# Mutating a nanobody against a Termititenax ferric uptake regulation protein

Our target is a ferric uptake regulation protein from Termititenax: MHKTHNNSKQRKAVLEAIRSTDTHPSVRWIHEQVKTKLPGISLGTIYRNIKVCREEGSVVSVGVVNNEERFDGIVEPHPHAVCTKCGRIIDIDDLPEAENIHLSGFTVDKRRTVFYGTCVQCCRAGKNLLAQFGRLRKGFSHN

Our starting nanobody, numbered sequentially along its chain, is: QVQLQESGGGLVQAGGSLRLSCAASGNISSIRFIGWYRQAPGKEREFVAAIVLRDIPIYADSVKGRFTISRDNAKNTVYLQMNSLKPEDTAVYYCASPSHGYWGQGTQVTVSS

Modelled complex:
């Protein structure tokens, strides 16, 4: 069985898929991307290769959103924002990293900063709905 | 809201070079991930290269050693230098920061044999 050679191709494809985007993809999305190059690859194989990538430090988990674990190929710690409306996970580019954190009686090994809220796209959708509601309340259709 | 505009595409013979530019309407220096994607006719869009965190480049295996991505913060522009071009590099090239939803309209690159 040629598992070692196939595993090398599979792992490279998985890592490339994760590194090809900043959308913090799920296993399902990664599977669909890898299938374009390796049509027979199973979801279980994707999970196993992600586990290896995490053990090697090339991929990190950024948490679970809508019951799907999400992954990042940018492994240097940085803040994230989660849209609670659509599940989008966005890198926070403009926030300065806090330097040393001192906690009395505790040694800090790592920190994760996550914000929860509503992305711009979802904010615009809500504003568009309110605008349409406002037109209905004026009592005019399209005269 | 960052608007991205690609330029620099065109027709070139195999083995030739092109430099693509992606001009941004907003501040690009703080964006943690910005890169290039391409789509050939009848194929899905694929990743080409990105600049991540403090100008660290990432390349698809198919372009490593031939393409170089860079960023000029003073000009608010990202570049893709494409050398040793092959016919299989023919595609529409898009500049993007996908998580923010920023996508350009694309620039055509055609490599003739």
């Amino acid at each position: 069985m040629h598992k070692t050679h196939n595993n090398s191709k599979q792992r490279k494809a998985v890592l490339e898929a994760i590194r090809s985007t900043d959308t913090h993809p799920s296993v399902r999305w990664i599977h669909e991307q890898v299938k374009t190059k390796l049509p027979g690859i199973s979801l279980g194989t994707i999970y196993r290769n992600i586990k290896v990538c995490r053990e090697e430090g090339s991929v990190v988990s950024v948490g679970v959103v809508n019951n799907e674990e999400r992954f990042d190929g940018i492994v240097e710690p940085h803040p994230h924002a989660v849209c609670t409306k659509c599940g989008r996970i966005i890198d926070i580019d403009d926030l300065p990293e806090a330097e040393n954190i001192h906690l009395s009686g505790f040694t800090v090994d790592k920190r994760r900063t996550v914000f929860y809220g509503t992305c711009v796209q979802c904010c615009r959708a809500g504003k568009n709905l309110l605008a349409q509601f406002g037109r209905l309340r004026k009592g005019f259709s399209h005269n | 809201q960052v608007q991205l505009q690609e330029s620099g595409g065109g027709l070139v013979q195999a083995g030739g070079s092109l430099r693509l530019s992606c001009a941004a309407s907003g501040n690009i220096s703080s964006i943690r991930f910005i890169g290039w994607y391409r789509q050939a006719p009848g194929k899905e869009r694929e990743f080409v290269a990105a600049i991540v965190l403090r100008d660290i480049p990432i390349y698809a295996d198919s372009v490593k050693g031939r393409f170089t991505i860079s960023r000029d913060n003073a000009k608010n522009t990202v570049y893709l230098q494409m050398n040793s071009l092959k016919p299989e590099d023919t595609a529409v090239y898009y500049c993007a920061s996908p998580s923010h939803g920023y996508w350009g309209q694309g620039t055509q690159v055609t490599v003739s044999s």

Every structure and binding outcome here comes from computational prediction, and none has been measured.

## I31Y

We begin in the binder's CDR1, where Ile31 only grazes target Asp93. I31Y appears to improve predicted binding. The tyrosine rests against Asp93, probably because its ring reaches farther. Meanwhile, binder Phe33 picks up target Ser20, and binder Val52 lets go of target Ile74. This variant becomes the reference, our best design so far and the base for further mutations.

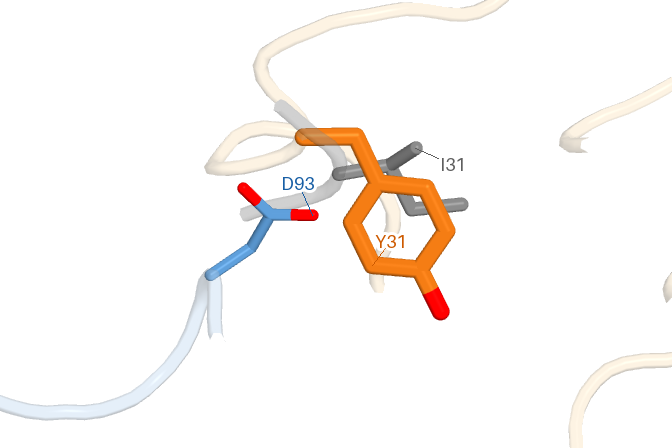
I31Y beside target Asp93, with the old side chain gray, the new one orange and target residues blue. Each close-up shows one of several predicted models, with close polar atoms joined by dashes; the text goes by what most predictions agree on, which may be fewer bonds.

## Y31T, F33M, L53M and S97T

Tyr31, as we saw, leans on target Asp93. Binder Phe33 covers target Ser20, Thr21, Asp22 and Ile74, Leu53 meets target Ile74 and Glu76, and Ser97 skims target Asp22. If these mutations are introduced, binding is predicted to weaken sharply.

Met53 and Thr97 behave much like their predecessors, but Thr31 hardly reaches Asp93 and Met33 loses Ile74. Giving up both aromatic rings may be the cost, though we cannot separate the mutations. The reference stays.

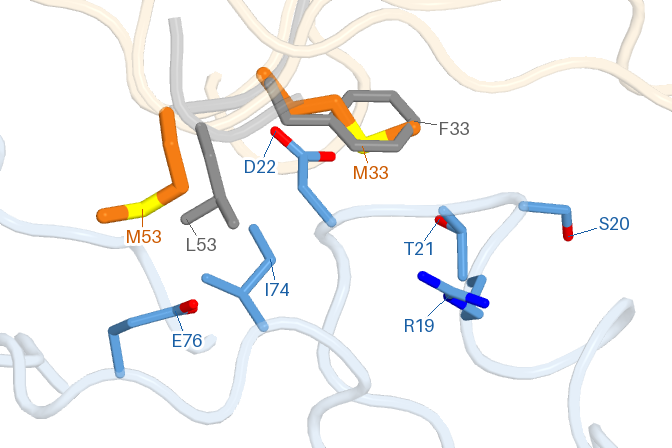
F33M and L53M with target Arg19 to Asp22, Ile74 and Glu76.

## S99A

In CDR3, Ser99 hydrogen-bonds to target Asp22 through both backbone and side chain, and also to the backbone of target Asp91. Predicted binding after S99A deteriorates severely. Alanine still touches Asp22, but the hydrogen bonds disappear. The likely trouble is that, in this setting, nothing replaces them. We keep the reference.

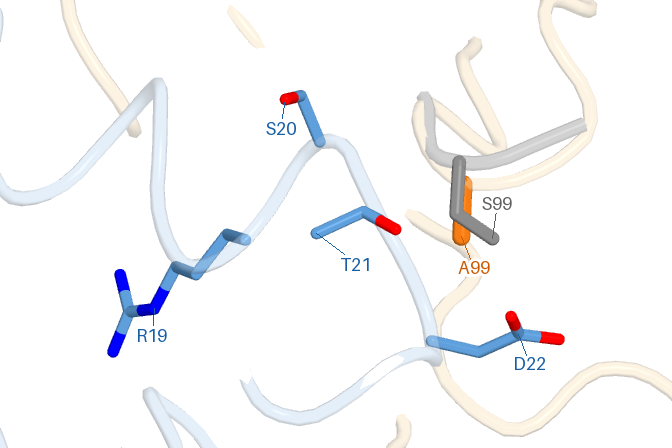
S99A near target Arg19 to Asp22, with the old binder laid onto the new pose.

## F33R, L53R, R54Y and G101L

Binder Phe33 and Leu53 share target Ile74, while Arg54 brushes target Asp93 and Gly101 brushes target Gln121. Together, the mutations appear to impair predicted binding greatly. No reliable complex emerges, so we have no new contacts to read. Crowding two arginines around a hydrophobic isoleucine is one possible cause. The variant is dropped.

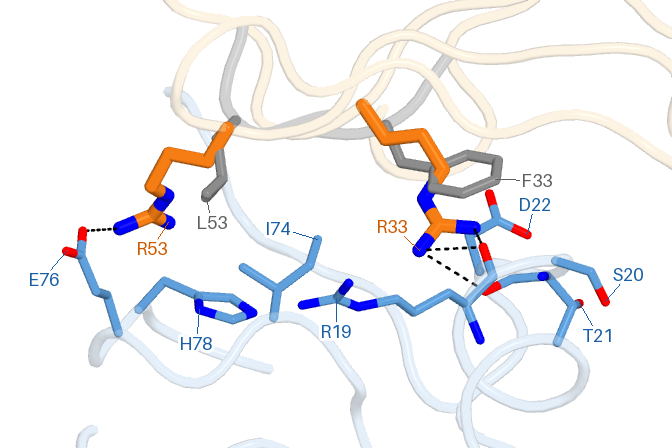
F33R and L53R with target Arg19 to Asp22, Ile74, Glu76 and His78.

## F33W

Now we enlarge the binder ring that covers target Ser20 to Asp22 and Ile74. If F33W is introduced alone, binding is expected to weaken markedly.

Tryptophan keeps those partners and adds target Arg19. Elsewhere, binder Arg32 gains target Asp91 but loses its backbone hydrogen bond to Asp93. Binder Val52 regains Ile74, while His100 leaves target Ile90. Perhaps, with these neighbors, the larger ring shifts the binder at the expense of distant contacts. The reference holds.

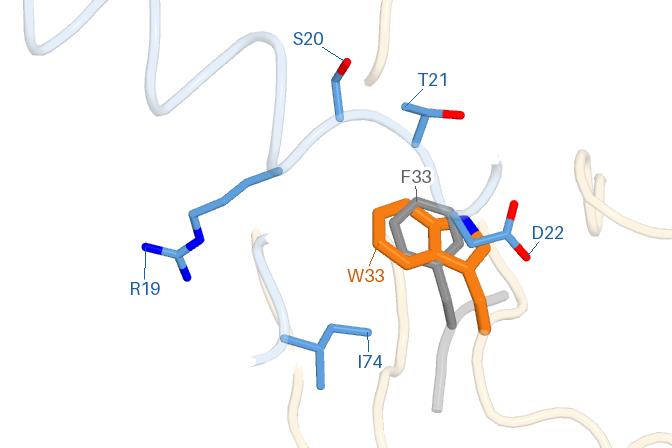
F33W against target Arg19 to Asp22 and Ile74.

## Y31R, F33R, P98Y and S99H

Here the binder's Tyr31 sits on target Asp93, and Phe33 on the Ser20 to Asp22 stretch. Pro98 lightly touches target Asp22 and Thr23, next to the hydrogen-bonding Ser99. Modelled binding after these mutations deteriorates drastically, and the binder's placement becomes uncertain. Altering both loops around Asp22 may be too disruptive, so we stay with the reference.

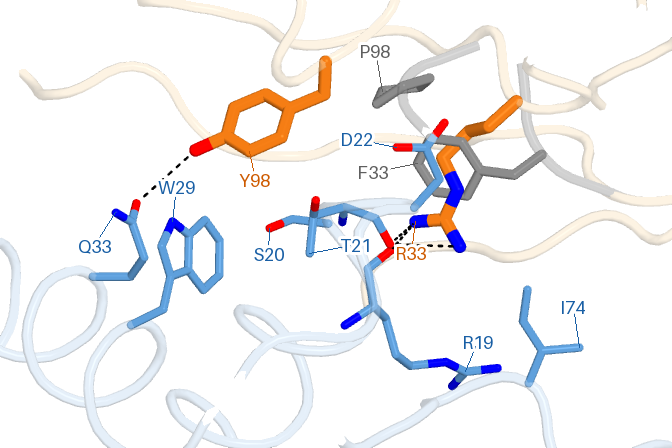
F33R and P98Y near target Arg19 to Asp22, Trp29, Gln33 and Ile74.

## R32F, F33I, L53G and P98D

Binder Arg32 forms salt bridges with target Asp93 and Glu97, lies against His78 and hydrogen-bonds to the Ile92 backbone. Binder Phe33 and Leu53 flank target Ile74, and Pro98 borders target Asp22. This set appears to impair predicted binding severely.

There is no trustworthy pose to inspect. Plausibly, removing a positive charge and adding a negative one suits this acidic surface poorly, and the smaller side chains leave Ile74 uncovered. Nothing is carried forward.

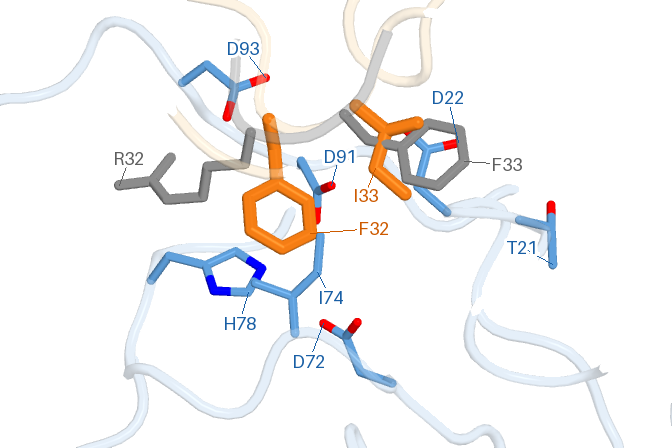
R32F and F33I laid onto the earlier design's pose, near target Asp22, Ile74, His78, Asp91 and Asp93.

## G101W

Binder Gly101 makes only glancing contact with target Gln121. If G101W is introduced, binding is predicted to weaken. Yet the tryptophan spreads over target Arg88, Ile90, Cys119 and Gln121, so the contacts do not explain the loss. Glycine may allow a backbone shape that CDR3 needs, and it stays in the reference.

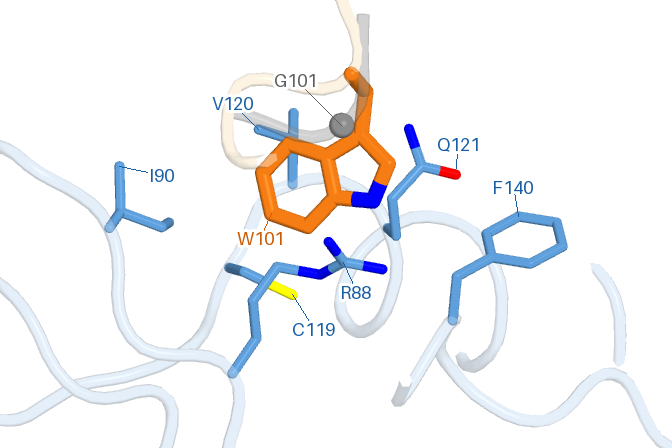
G101W among target Arg88, Ile90, Cys119 to Gln121 and Phe140.

## P98G

Binder Pro98 only skirts target Asp22 and Thr23. Computed binding after P98G deteriorates sharply, with no dependable pose. Such light contacts hardly account for that. More likely, proline's rigid ring holds CDR3 in shape, while glycine lets it wander. We retain the proline.

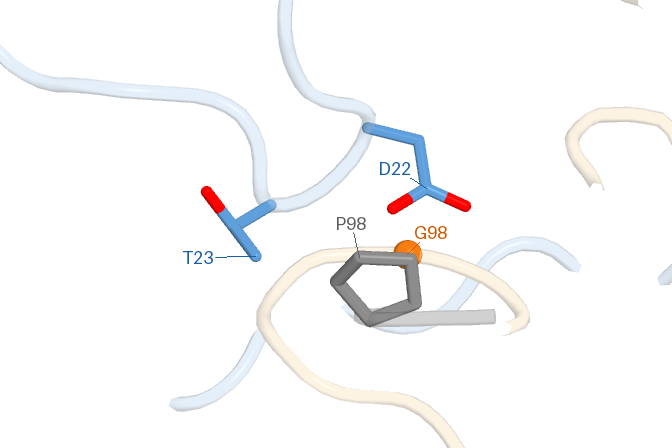
P98G laid onto the earlier design's pose, beside target Asp22 and Thr23.

## F33W, L53K, S99A and H100L

Binder Phe33 covers target Ser20 to Asp22 and Ile74, Leu53 meets target Ile74 and Glu76, and Ser99 bonds to target Asp22. Binder His100 rests on target Ile90 and hydrogen-bonds to Asp93 and the Asp91 backbone. The combination appears to improve predicted binding, and it becomes the reference.

Trp33 keeps phenylalanine's partners, and Lys53 holds Ile74 while forming a salt bridge with Glu76. Ala99 makes backbone hydrogen bonds to target Asp22 and Arg88 and nestles against Thr23 and Ile90. Leu100 also lies on Ile90, its backbone bonding to target Gln121. Binder Arg32 trades its backbone-mediated bonds and target His78 for packing on Asp91 and Ile92, while binder Arg54 pairs with Asp93.

Remember that F33W and S99A each lowered predicted binding alone. Here CDR3 seems to settle differently, its backbone bonds making up for the missing hydroxyl, but no single mutation can take the credit.

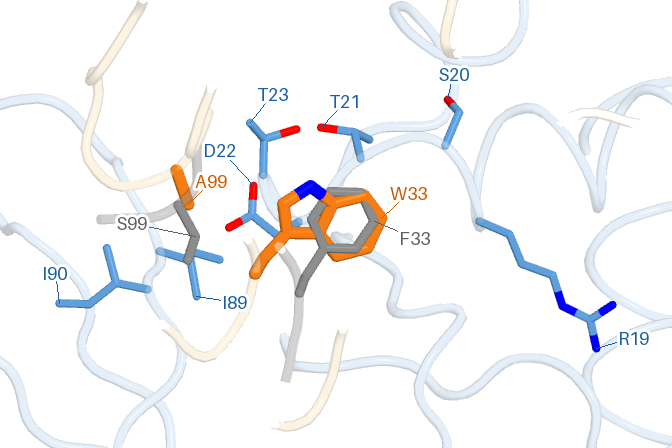
S99A and F33W with target Arg19 to Thr23, Ile89 and Ile90.

## W33D, R54P, A99S and G101F

Binder Trp33 and Ala99 both contact target Asp22, Arg54 pairs with target Asp93, and Gly101 grazes target Arg88 and Gln121. If these mutations are introduced, predicted binding falls steeply, and no convincing complex forms. One suspect is the new Asp33, which replaces a broad ring with a negative charge near Asp22. The reference is unchanged.

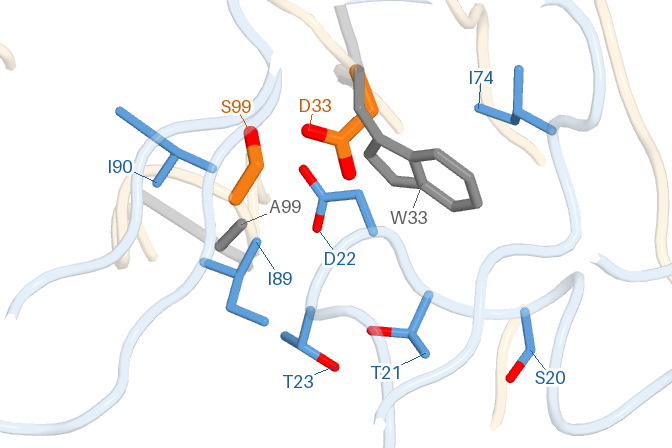
A99S and W33D laid onto the earlier design's pose, near target Ser20 to Thr23, Ile74, Ile89 and Ile90.

## V52F

In CDR2, Val52 now just reaches target Ile74. Predicted binding after V52F deteriorates greatly, leaving no credible pose. A bigger hydrophobic group might seem a natural partner for isoleucine, but a light contact need not mean spare room. The ring may crowd the binder's own loops. Valine remains.

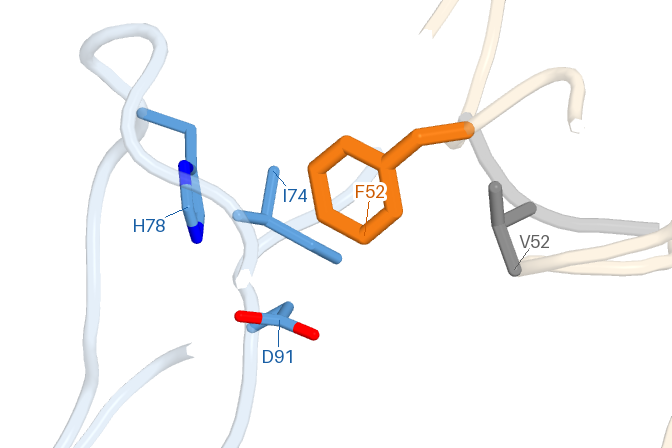
V52F near target Ile74, His78 and Asp91.

## R32M, R54G, D55V and I56S

Binder Arg32 lies against target Asp91 and Ile92, and Arg54 has its salt bridge to target Asp93. Binder Asp55 and Ile56 have no lasting partners on the target. These mutations appear to improve modelled binding, giving us a new reference.

Met32 lies along target Asp91, Ile92 and Asp93, while Gly54 and Ser56 make no stable contact. Val55 settles on target Ile74 and Glu76, and binder Val52 also engages Ile74. Binder Lys53 leaves that patch and takes over the salt bridge to Asp93. The jobs seem better shared out, with valines on the isoleucine and one less acid facing an acidic surface, though the mutations are only tested together.

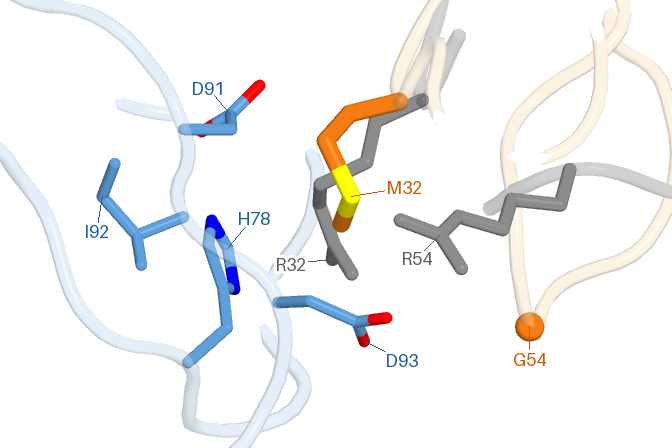
R32M and R54G with target His78 and Asp91 to Asp93.

## K53N

Binder Lys53 now rests on target Asp93 and pairs with its charge. If K53N is introduced, binding is expected to weaken dramatically. The shorter, neutral asparagine finds no steady partner, and binder Met32 comes away from target Asp91 to Asp93. Binder Ser30 bonds to Asp93 and Tyr31 meets target His78, apparently without compensating. In this arrangement the lysine probably anchors the region, and we keep it.

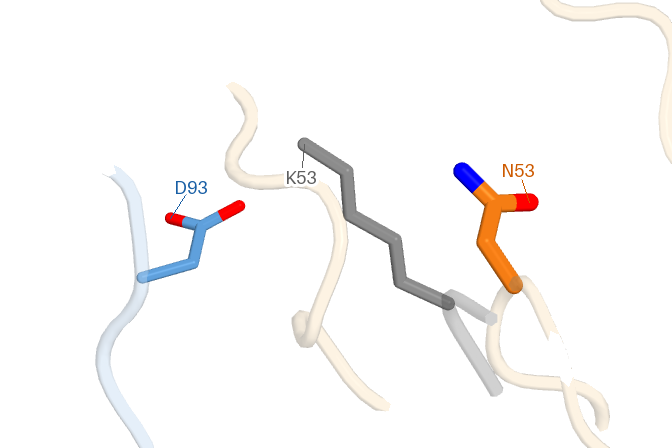
K53N beside target Asp93.

## W33P, I58L, S97T and G101L

Binder Trp33 covers target Ser20 to Asp22, and Ile58 leans on target Arg19. Binder Ser97 and Gly101 skim target Asp22 and Arg88, respectively. Computed binding after these mutations deteriorates severely, with no reliable docking arrangement. Proline at 33 is a plausible culprit, since it removes the aromatic surface and constrains the backbone, but the others may contribute. The reference stands.

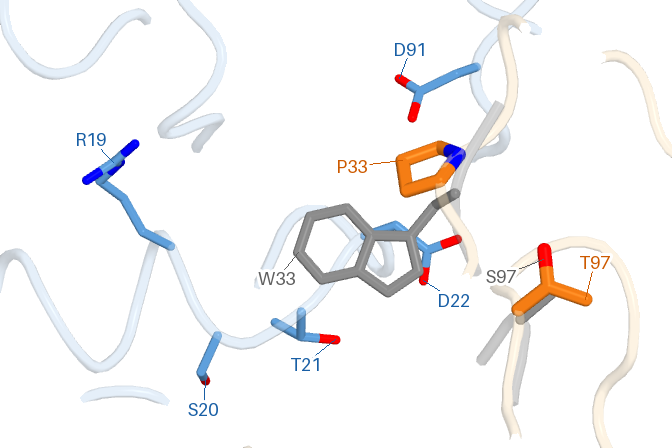
W33P and S97T laid onto the earlier design's pose, near target Arg19 to Asp22 and Asp91.

## A99K

Binder Ala99 fits among target Asp22, Thr23 and Ile90, with backbone bonds to Asp22 and Arg88. A99K appears to impair predicted binding greatly, and the pose becomes uncertain. Lysine could in principle pair with Asp22, but this spot is probably too tight for it. Alanine stays.

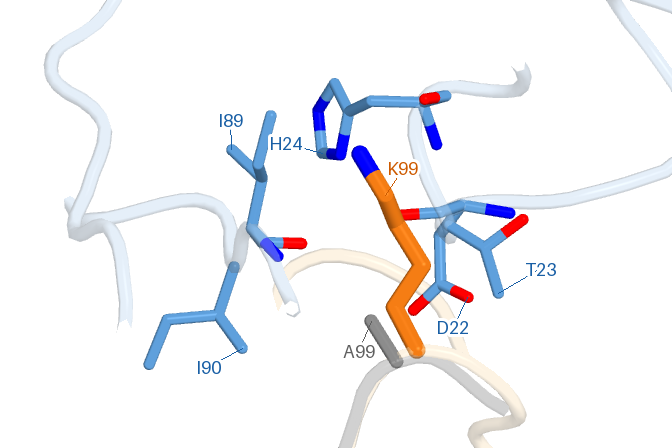
A99K laid onto the earlier design's pose, among target Asp22 to His24, Ile89 and Ile90.

## P98D

Binder Pro98 lightly touches target Thr21, Asp22 and Thr23. If P98D is introduced, binding is predicted to weaken sharply, and no well-defined complex results. As with glycine, lost rigidity is the likely reason, perhaps compounded by repulsion from Asp22. We keep the reference.

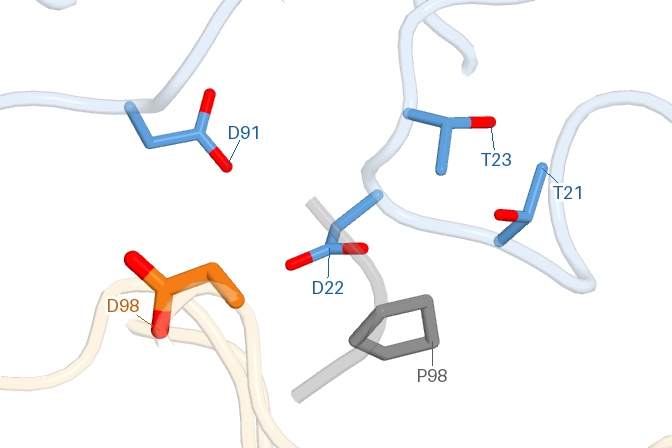
P98D laid onto the earlier design's pose, near target Thr21 to Thr23 and Asp91.

## I58H, S97N, L100I and G101S

Binder Ile58 contacts target Arg19, while Leu100 rests on target Ile90 and bonds through its backbone to Gln121. Binder Ser97 and Gly101 sit at the fringe, by target Asp22 and Arg88. Predicted binding after these mutations deteriorates steeply. Without a dependable pose we cannot assign a cause, though the CDR3 changes may distort that loop. The variant is set aside.

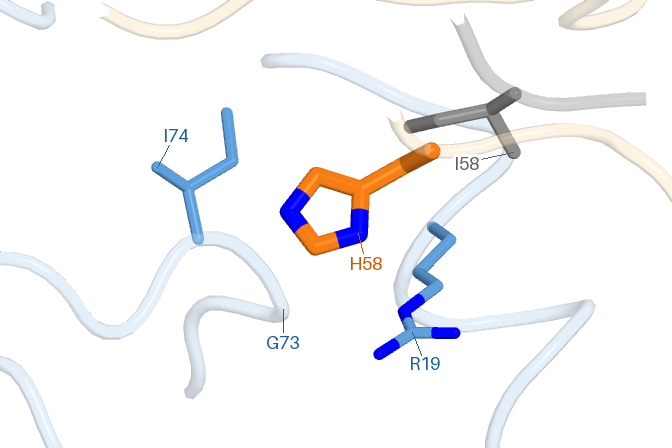
I58H near target Arg19, Gly73 and Ile74.

## What this target wants from a binder

The best design carries I31Y, R32M, F33W, L53K, R54G, D55V, I56S, S99A and H100L. Its modelled interface is confident, and it is predicted to bind far better than the starting nanobody.

Its sequence is: QVQLQESGGGLVQAGGSLRLSCAASGNISSYMWIGWYRQAPGKEREFVAAIVKGVSPIYADSVKGRFTISRDNAKNTVYLQMNSLKPEDTAVYYCASPALGYWGQGTQVTVSS

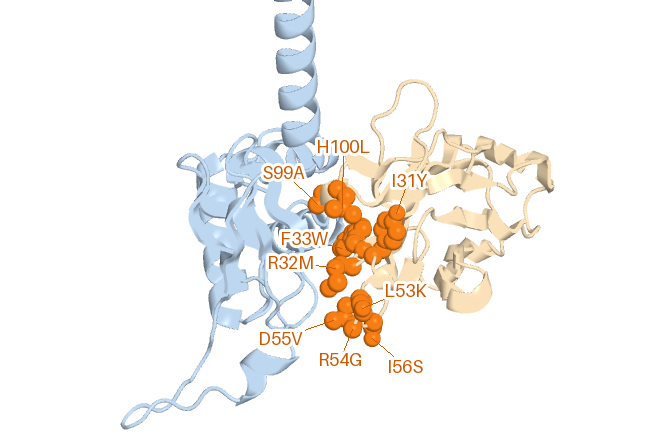
The final complex, with the target pale blue, the binder pale orange and side chains that differ from the start as orange spheres.

Over the target's Ser20 to Asp22 stretch, the predictions favor an aromatic residue at binder position 33. Framework Tyr37 and Phe47 support it at target Ser20, with binder Ile58 on target Arg19. In CDR3, they favor proline at 98, a small residue at 99 that hydrogen-bonds to target Asp22, leucine at 100 against target Ile90, and glycine at 101.

Around target Asp91 to Asp93, the favored arrangement has methionine at 32 and a positive charge, Lys53, paired with Asp93. Tyrosine at 31 helps early on, although it is not a main contact in the final model. Compact hydrophobic side chains at 52 and 55 suit target Ile74.

The predictions argue against extra bulk at 52, 99 or 101, against replacing Pro98, and against losing the lysine once it holds Asp93. They also warn us against judging a mutation without its neighbors, since Trp33 and Ala99 are favored only in combination with other changes.